The target is a DUF2345 domain-containing protein from Betaproteobacteria, and the sequence used here may be just one domain of it. Its site consists mainly of β-strands whose edges offer backbone hydrogen bonds, with loops and a helix alongside.

Target sequence: QNAGIKLFAGKGKVEIQAQSDSIEVTAQKSVKLLSATETIEIAADQEILLTSGGAYIRLKGGAIEIHAPGKIDVKGASHAFSGPASMGYPLPALPTSTHAAAMQYRYHDDEPVQGAKYVATLPDGSTREGVLDSQGRMHLEDVPAGAIKVELGPDARPYARKDTTSNPDYKGERLSEADIDSIINKHGGA

Starting design, a 64-residue minibinder: VSDFPDSERSVLILKIPKQKEIKSVTLFNDDGEKVAEIIVPPDSDDQVYVFRFKGGELVSVERR

The two are predicted to dock like this:
């Protein structure tokens, strides 16, 4: 019956992310946030609201509201009020769901198609460009979930097949559509 | 680790320009494992292939 959940990291950090939606923390009793030796940082792009019993502290739009139906008690060794100041706080850019896209492009004889251009259009509409490497590969990191379009350019190989014209017995053979369809269908059903 | 539950889907639309040679395209997952391979025939027109994935596994390949 006493089935709690514990999260521990003996080394390294514990990281919690909701990449496309909220994190909600609710307790019937207490919620405690404690940093024994360093800091607690709380930052939000739009608003921070702390409220209890009708009182609140709200940070929003570059302003701070401190409001209570009862007494606001301010005690300290001294109090200073001065003109405006601000601080930039870089919030992390969280991926909503990311993948890598990698492919290799080769000629029939397994030689890599190196140097061909590619243009990738990512789900957010942005583009990435490059050329296939010496192994005929491209690799895209941090690709959002969704549809990716990759357009390949023409081959950069200055010389088609070196043995095509130097072989008197060359018969130049192309795979039939049926052969190609068989290969595609065999793998496409996986 | 980039393995997520089955609910995640991805689509790759690959456009290959017209060409006179047979080629192949191999797709790899985040772990460097082959997840798809096709043979690209010679064709006087551009070719467009649509690969659909679910949970990192190839579900279908369609030529348009």
């Amino acid at each position: 019956q006493n089935a709690g959940i514990k999260l521990f990291a003996g080394k390294g950090k514990v990281e919690i992310q909701a990449q496309s939606d909220s994190i909600e923390v609710t307790a019937q009793k207490s919620v405690k946030l404690l940093s024994a030796t360093e800091t607690i940082e709380i930052a939000a792009d739009q608003e921070i609201l702390l409220t209890s019993g009708g009182a609140y502290i709200r940070l929003k739009g570059g302003a701070i509201e401190i409001h209570a139906p009862g007494k606001i008690d301010v005690k300290g060794a001294s109090h200073a009020f001065s003109g405006p100041a601000s601080m930039g706080y870089p919030l992390p850019a969280l991926p909503t769901s990311t993948h890598a896209a990698a492919m290799q492009y080769r000629y029939h004889d397994d030689e890599p198609v190196q140097g061909a251009k590619y243009v990738a259009t990512l789900p957010d509409g942005s583009t990435r460009e490059g050329v296939l490497d010496s192994q005929g590969r491209m690799h895209l990191e941090d690709v959002p979930a969704g549809a990716i379009k990759v357009e390949l350019g023409p081959d950069a190989r200055p010389y088609a097949r070196k043995d095509t014209t130097s072989n008197p017995d060359y018969k130049g053979e192309r795979l039939s559509e049926a052969d190609i369809d068989s290969i595609i269908n065999k793998h496409g059903g996986a | 680790v980039s393995d997520f539950p089955d609910s995640e889907r991805s689509v790759l639309i690959l456009k290959i320009p017209k060409q006179k040679e047979i080629k192949s395209v191999t797709l790899f997952n985040d772990d460097g494992e082959k997840v798809a391979e096709i043979i690209v025939p010679p064709d006087s027109d551009d070719q467009v292939y649509v690969f659909r994935f679910k949970g990192g596994e190839l579900v279908s390949v369609e030529r348009r």

All structures and shifts in binding described here are computed predictions, and none has been checked by experiment.

Binder residues run from 1 to 64, and every higher number cited belongs to the target. At the start, the binder's first strand pairs with target G146 to L152, and its second with target A102 to R106. Each trial is made on the baseline, the best design so far.

Trial 1 is V11Q+K15L+P42T. On the first strand, V11 and K15 pair with the target backbone and rest against A147 and E151 respectively, while loop residue P42 has no lasting contact. Predicted binding is greatly reduced, and no reliable binding mode emerges. Losing the strand-favoring valine, or the lysine beside acidic E151, may be responsible.

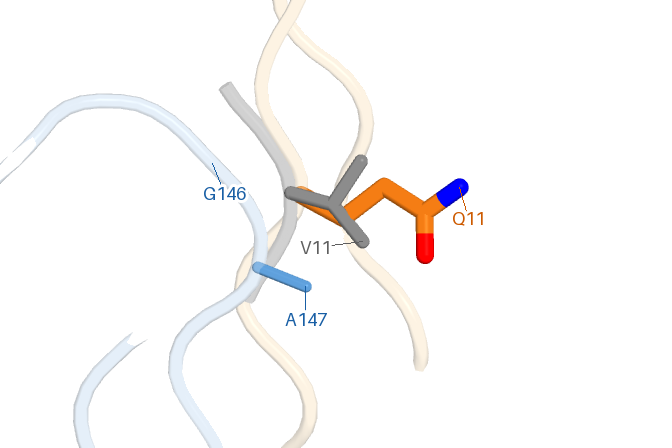
V11Q laid onto the baseline pose near target G146 and A147, with the old side chain gray, the new one orange and target residues blue. Here and below, any dashes link polar atoms that lie close in one sampled model; only those that persist from model to model count as bonds in the text.

Trial 2 combines V25Q+I39W+P41Q. Only V25, on the second strand, has steady partners, M103 and Y105. The mutations leave predicted binding sharply reduced, with no dependable placement of the binder. Glutamine may suit that hydrophobic patch poorly, or tryptophan may be too bulky for the third strand.

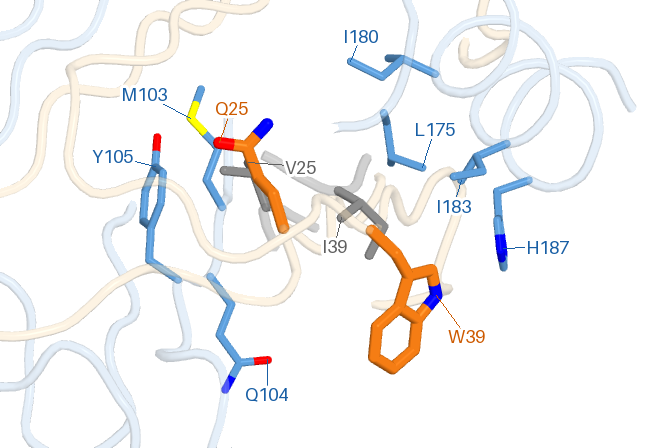
I39W and V25Q, with target M103, Y105, I180, I183 and H187.

Trial 3 tests K15M+S24Q+P42R. K15 lies against E151, second-strand S24 pairs with the R106 backbone, and P42 is free of the target. Predicted binding is essentially unchanged, so the baseline stays. In a shifted pose, M15 keeps its backbone bonds and also reaches K149, Q24 adds hydrogen bonds to R106, D110 and the Y107 backbone, and R42 approaches R161. Repulsion between those arginines could offset the gains.

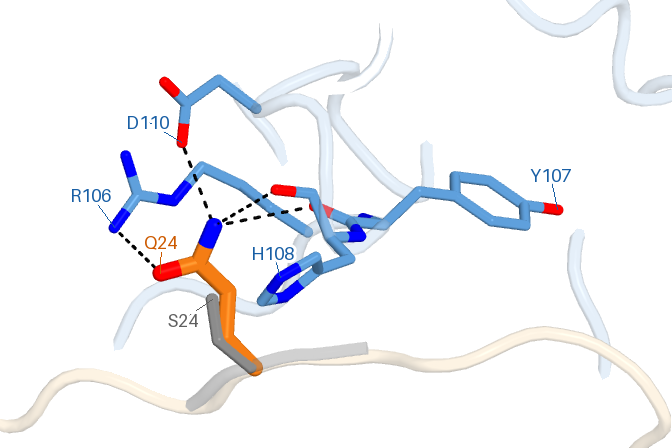
S24Q near target R106, Y107, H108 and D110, with the baseline laid onto the new pose.

Trial 4, E8P+Q19S, alters two loop residues. E8 has no regular partner, and Q19 hydrogen-bonds to Y105. Here predicted binding is strongly reduced, and the complex cannot be modelled reliably. Proline may distort the approach to the first strand, or serine may fall short of Y105.

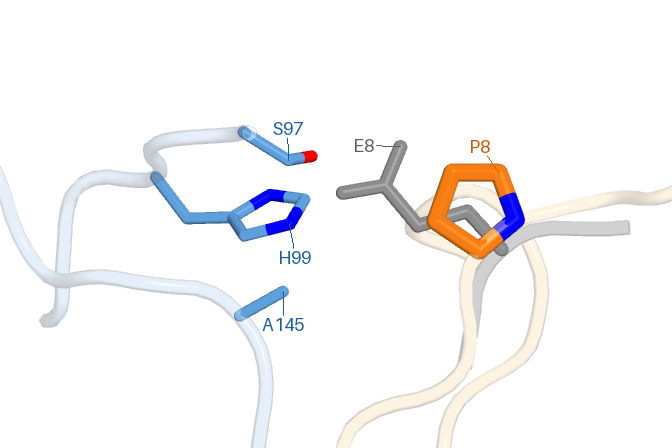
E8P laid onto the baseline pose, with target S97, H99 and A145.

Trial 5 puts glutamines into both pairing strands with S10Q+L12Q+T26Q. S10 grazes G146, L12 sits against I148 and V150, and T26 bonds to the Q104 backbone and to R106. Predicted binding is greatly reduced, leaving no trustworthy pose. One plausible cause is a polar amide at position 12 facing hydrophobic side chains.

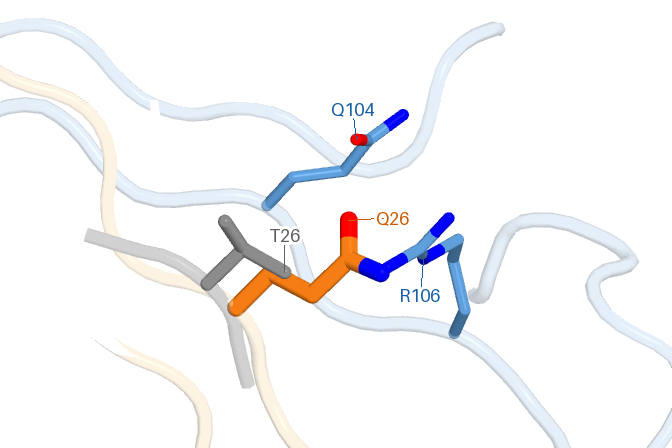
T26Q laid onto the baseline pose beside target Q104 and R106.

Trial 6 is K23Y+S24D+V61T. Second-strand K23 lies along Y105, R106, Y107 and V113 and forms a salt bridge with D155. S24 pairs with R106, and V61 is outside the interface. Predicted binding is reduced. Y23 retains most of the packing but cannot form the salt bridge, while D24 bonds to H108 but sits near acidic D110. Either change in charge could account for the loss.

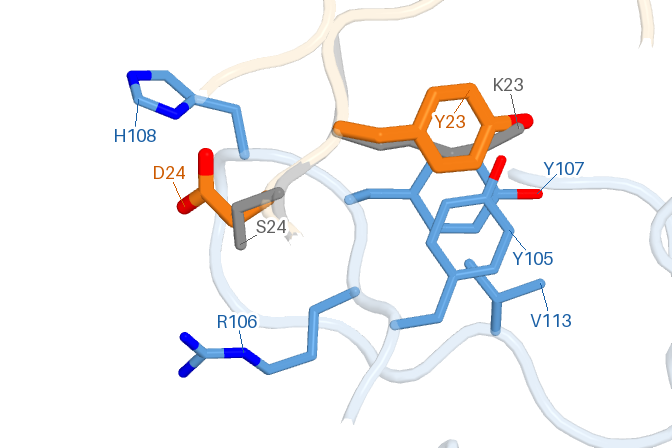
K23Y and S24D with target Y105, R106, Y107, H108 and V113, the baseline laid onto the new pose.

In trial 7, E8A+K23W+Y49W, only K23 starts with steady contacts, including Y105, Y107 and D155. The result is heavily reduced predicted binding, with no credible pose. Both aromatic replacements at 23 accompany losses, suggesting that slender, charged lysine fits better, though neither is tested alone.

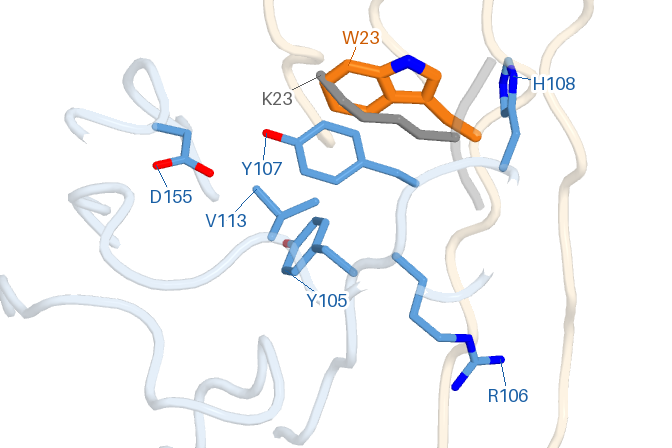
K23W among target Y105, Y107, V113 and D155.

Trial 8 makes V11Y+L12M+T26I. V11 pairs with G146 and I148, L12 contacts I148 and V150, and T26 hydrogen-bonds to R106. Predicted binding is about the same, and the starting design remains the baseline. M12 keeps leucine's partners, Y11 loses the G146 bond, and I26 trades its R106 hydrogen bond for packing. These positions seem to tolerate nonpolar and aromatic side chains that preserve most of the strand pairing.

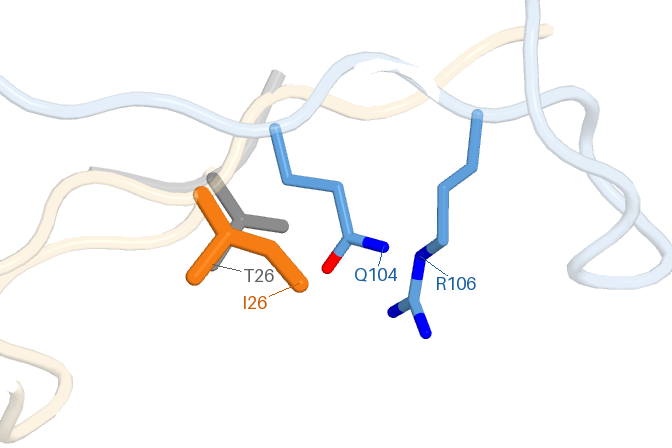
T26I beside target Q104 and R106.

Trial 9 is D3S+S7P+S24I. D3 and S7, in the N-terminal loop, have no lasting contacts, and S24 meets R106 through its backbone. Predicted binding is improved, making this the baseline. I24 keeps the pairing and leans on H108. As the pose shifts, binder E21 gains Y159 and moves its salt bridge from R157 to R161, while K23 loses D155 and replaces Q19 in bonding to Y105. Isoleucine plausibly helps by favoring a strand and adding nonpolar contact, although the loop mutations may contribute.

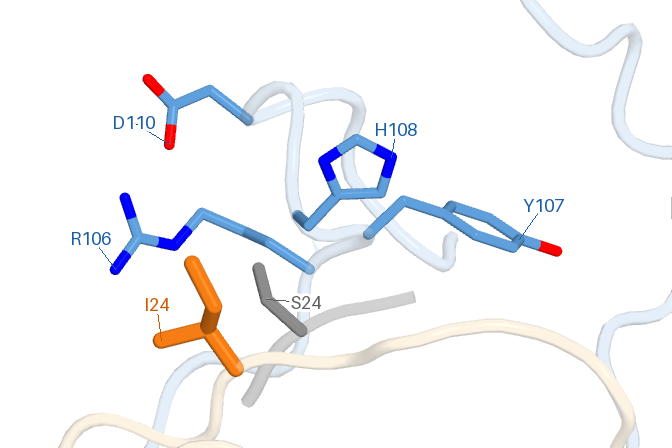
S24I with target R106, Y107, H108 and D110.

Trial 10 introduces S2G+L14F+E21R. S2 has no steady partner, first-strand L14 rests on V150 and L152, and loop residue E21 touches Y107 and Y159 while bridging to R161. Predicted binding is sharply reduced. The pose moves, F14 exchanges L152 for M103, L12 loses V150, and R21 keeps the tyrosines without the salt bridge. The larger ring may unsettle the first strand, and arginine may be unwelcome near R157 and R161.

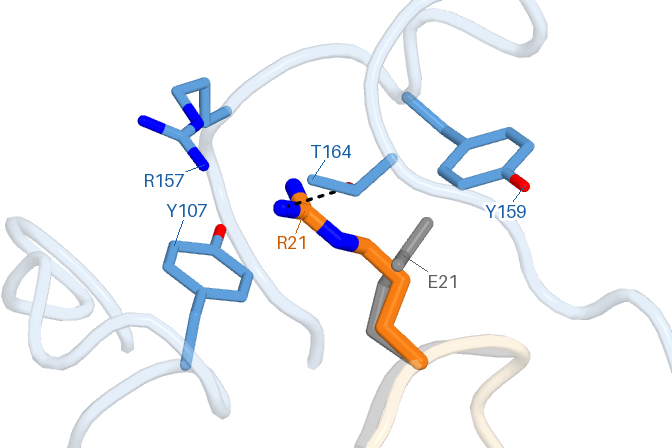
E21R near target Y107, R157, Y159 and T164, with the baseline laid onto the new pose.

Trial 11, V1N+P5F+L12F, changes two N-terminal residues that lack steady contacts, along with the leucine facing I148 and V150. With predicted binding improved, all three mutations are carried forward. F12 keeps both partners, L14 gains M103, and Q19 regains its bond to Y105. Phenylalanine may fill this hydrophobic surface more fully. N1 and F5 still make no lasting contact, so any contribution from them is unexplained.

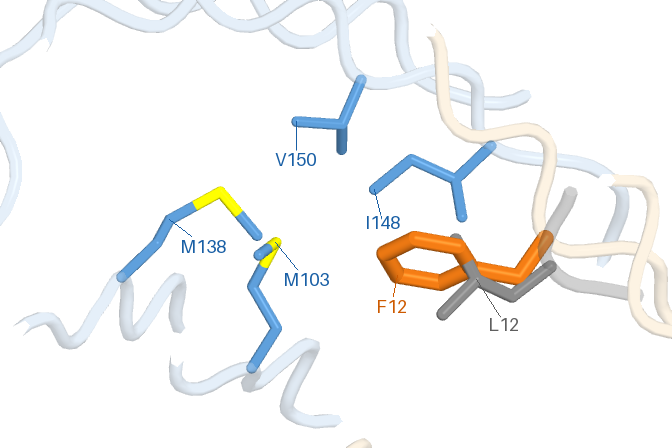
L12F with target M103, M138, I148 and V150.

Trial 12 tests L14Y+Q19M+D30S. L14 contacts M103, V150 and L152, Q19 bonds to Y105, and loop residue D30 bonds to H99 and the A100 backbone. Predicted binding is greatly reduced, and no convincing complex forms in the model. An aromatic ring may again fit poorly at 14, though replacing the two hydrogen-bonding residues could also matter.

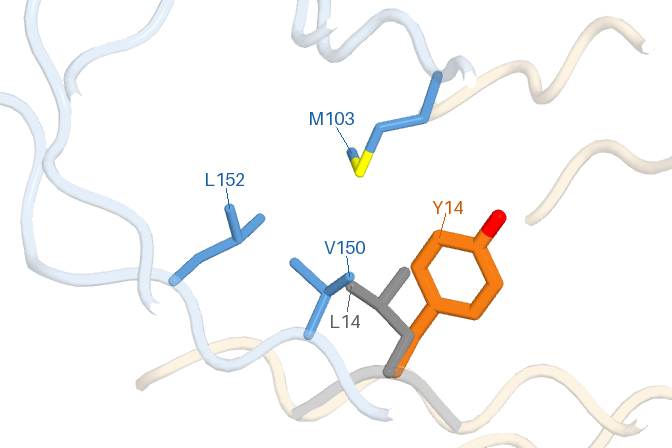
L14Y laid onto the baseline pose, with target M103, V150 and L152.

Trial 13 is V11P+I13P+F28Y. V11 pairs with I148, I13 with I148 and V150, and second-strand F28 covers A102 to Q104. This leaves predicted binding severely reduced and the pose unresolved. Proline lacks a backbone amide hydrogen, so two of them probably break the strand pairing. The effect of F28Y cannot be separated out.

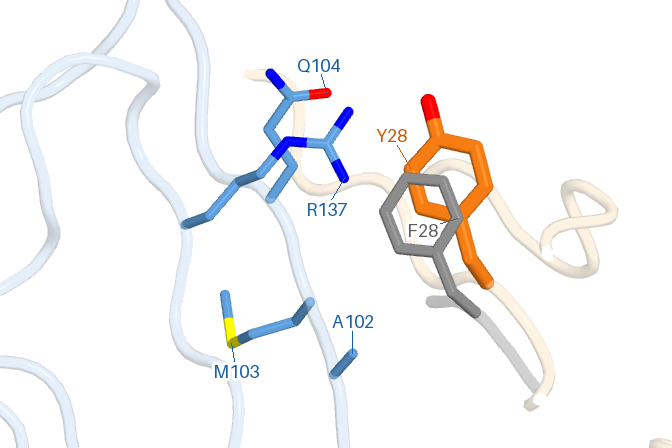
F28Y laid onto the baseline pose near target A102, M103, Q104 and R137.

Trial 14 makes R9E+S10A at the entrance to the first strand, where R9 has no steady contact and S10 only brushes G146. Predicted binding is improved, and the variant becomes the baseline. E9 and A10 merely skim G146. Elsewhere, N1 settles against H99 and A100, while the E21–R161 salt bridge and the I22–I180 and F28–M103 contacts disappear. The N-terminus may sit better, but contacts at the mutated positions do not explain the gain.

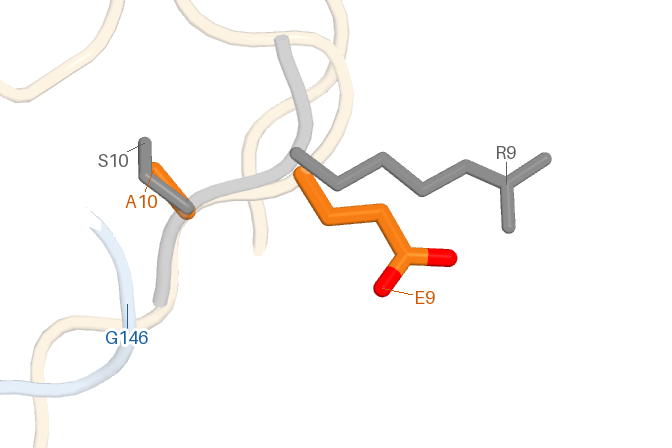
R9E and S10A beside target G146.

Trial 15 combines V11A+L14E+I38F. V11 pairs with G146 and I148, L14 sits among M103, V150 and L152, and third-strand I38 touches A190. Predicted binding is greatly reduced. The binder adopts a different pose, with A11 and F38 disengaged and E14 making a backbone hydrogen bond to N167. The cost of burying a charge in the hydrophobic patch is a likely cause.

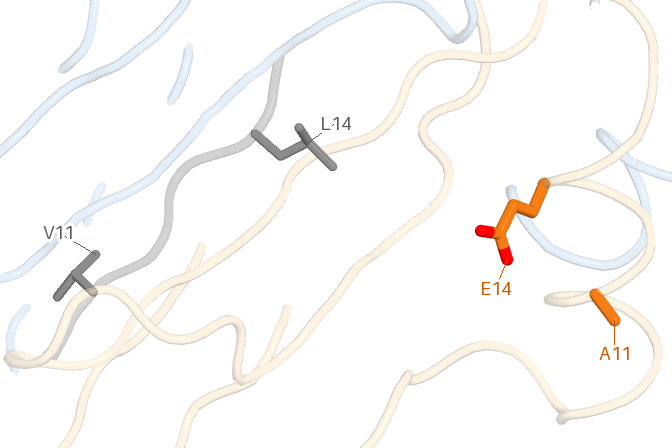
L14E and V11A, with the baseline laid onto the new pose and no target residue near enough to draw.

The best design is that of trial 14, which carries V1N+D3S+P5F+S7P+R9E+S10A+L12F+S24I. Its predicted binding is greatly improved over the start, and its interface is modelled with confidence.

Final sequence: NSSFFDPEEAVFILKIPKQKEIKIVTLFNDDGEKVAEIIVPPDSDDQVYVFRFKGGELVSVERR

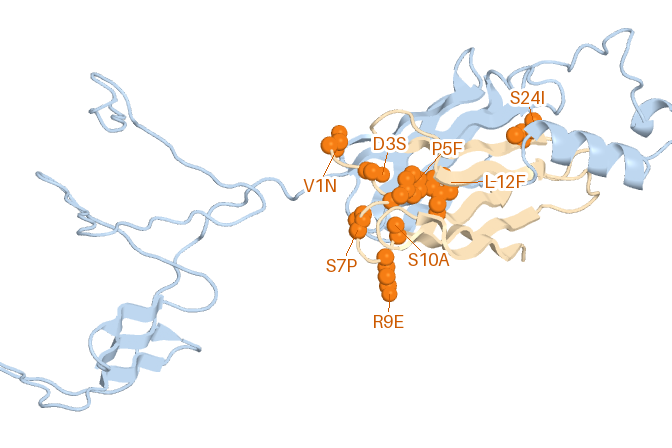
The final complex, with the target pale blue, the binder pale orange and side chains that differ from the start as orange spheres.

The predictions favor a binder that pairs with both target strands, through positions 11, 13 and 15 on one side and 22, 24, 26 and 28 on the other. The surface formed by target M103, Y105, M138, V150 and L152 appears to want hydrophobic partners: phenylalanine at 12, leucine at 14 and 27, and valine at 25. Near target Y105 to H108, the favored set is lysine at 23, isoleucine at 24 and threonine or possibly isoleucine at 26, with glutamate at 21 against Y107 and Y159 and glutamate at 37 bridging to R106. In the final model, the binder's N-terminal loop also lies along target T98 to A101, with F4 and P7 supplying nonpolar contact.

The predictions disfavor proline in the first strand, polar or charged residues at 12, 14 and 25, aromatic rings at 14 and 23, arginine at 21 and aspartate at 24. Because every trial changes several residues together, each of these preferences remains an inference.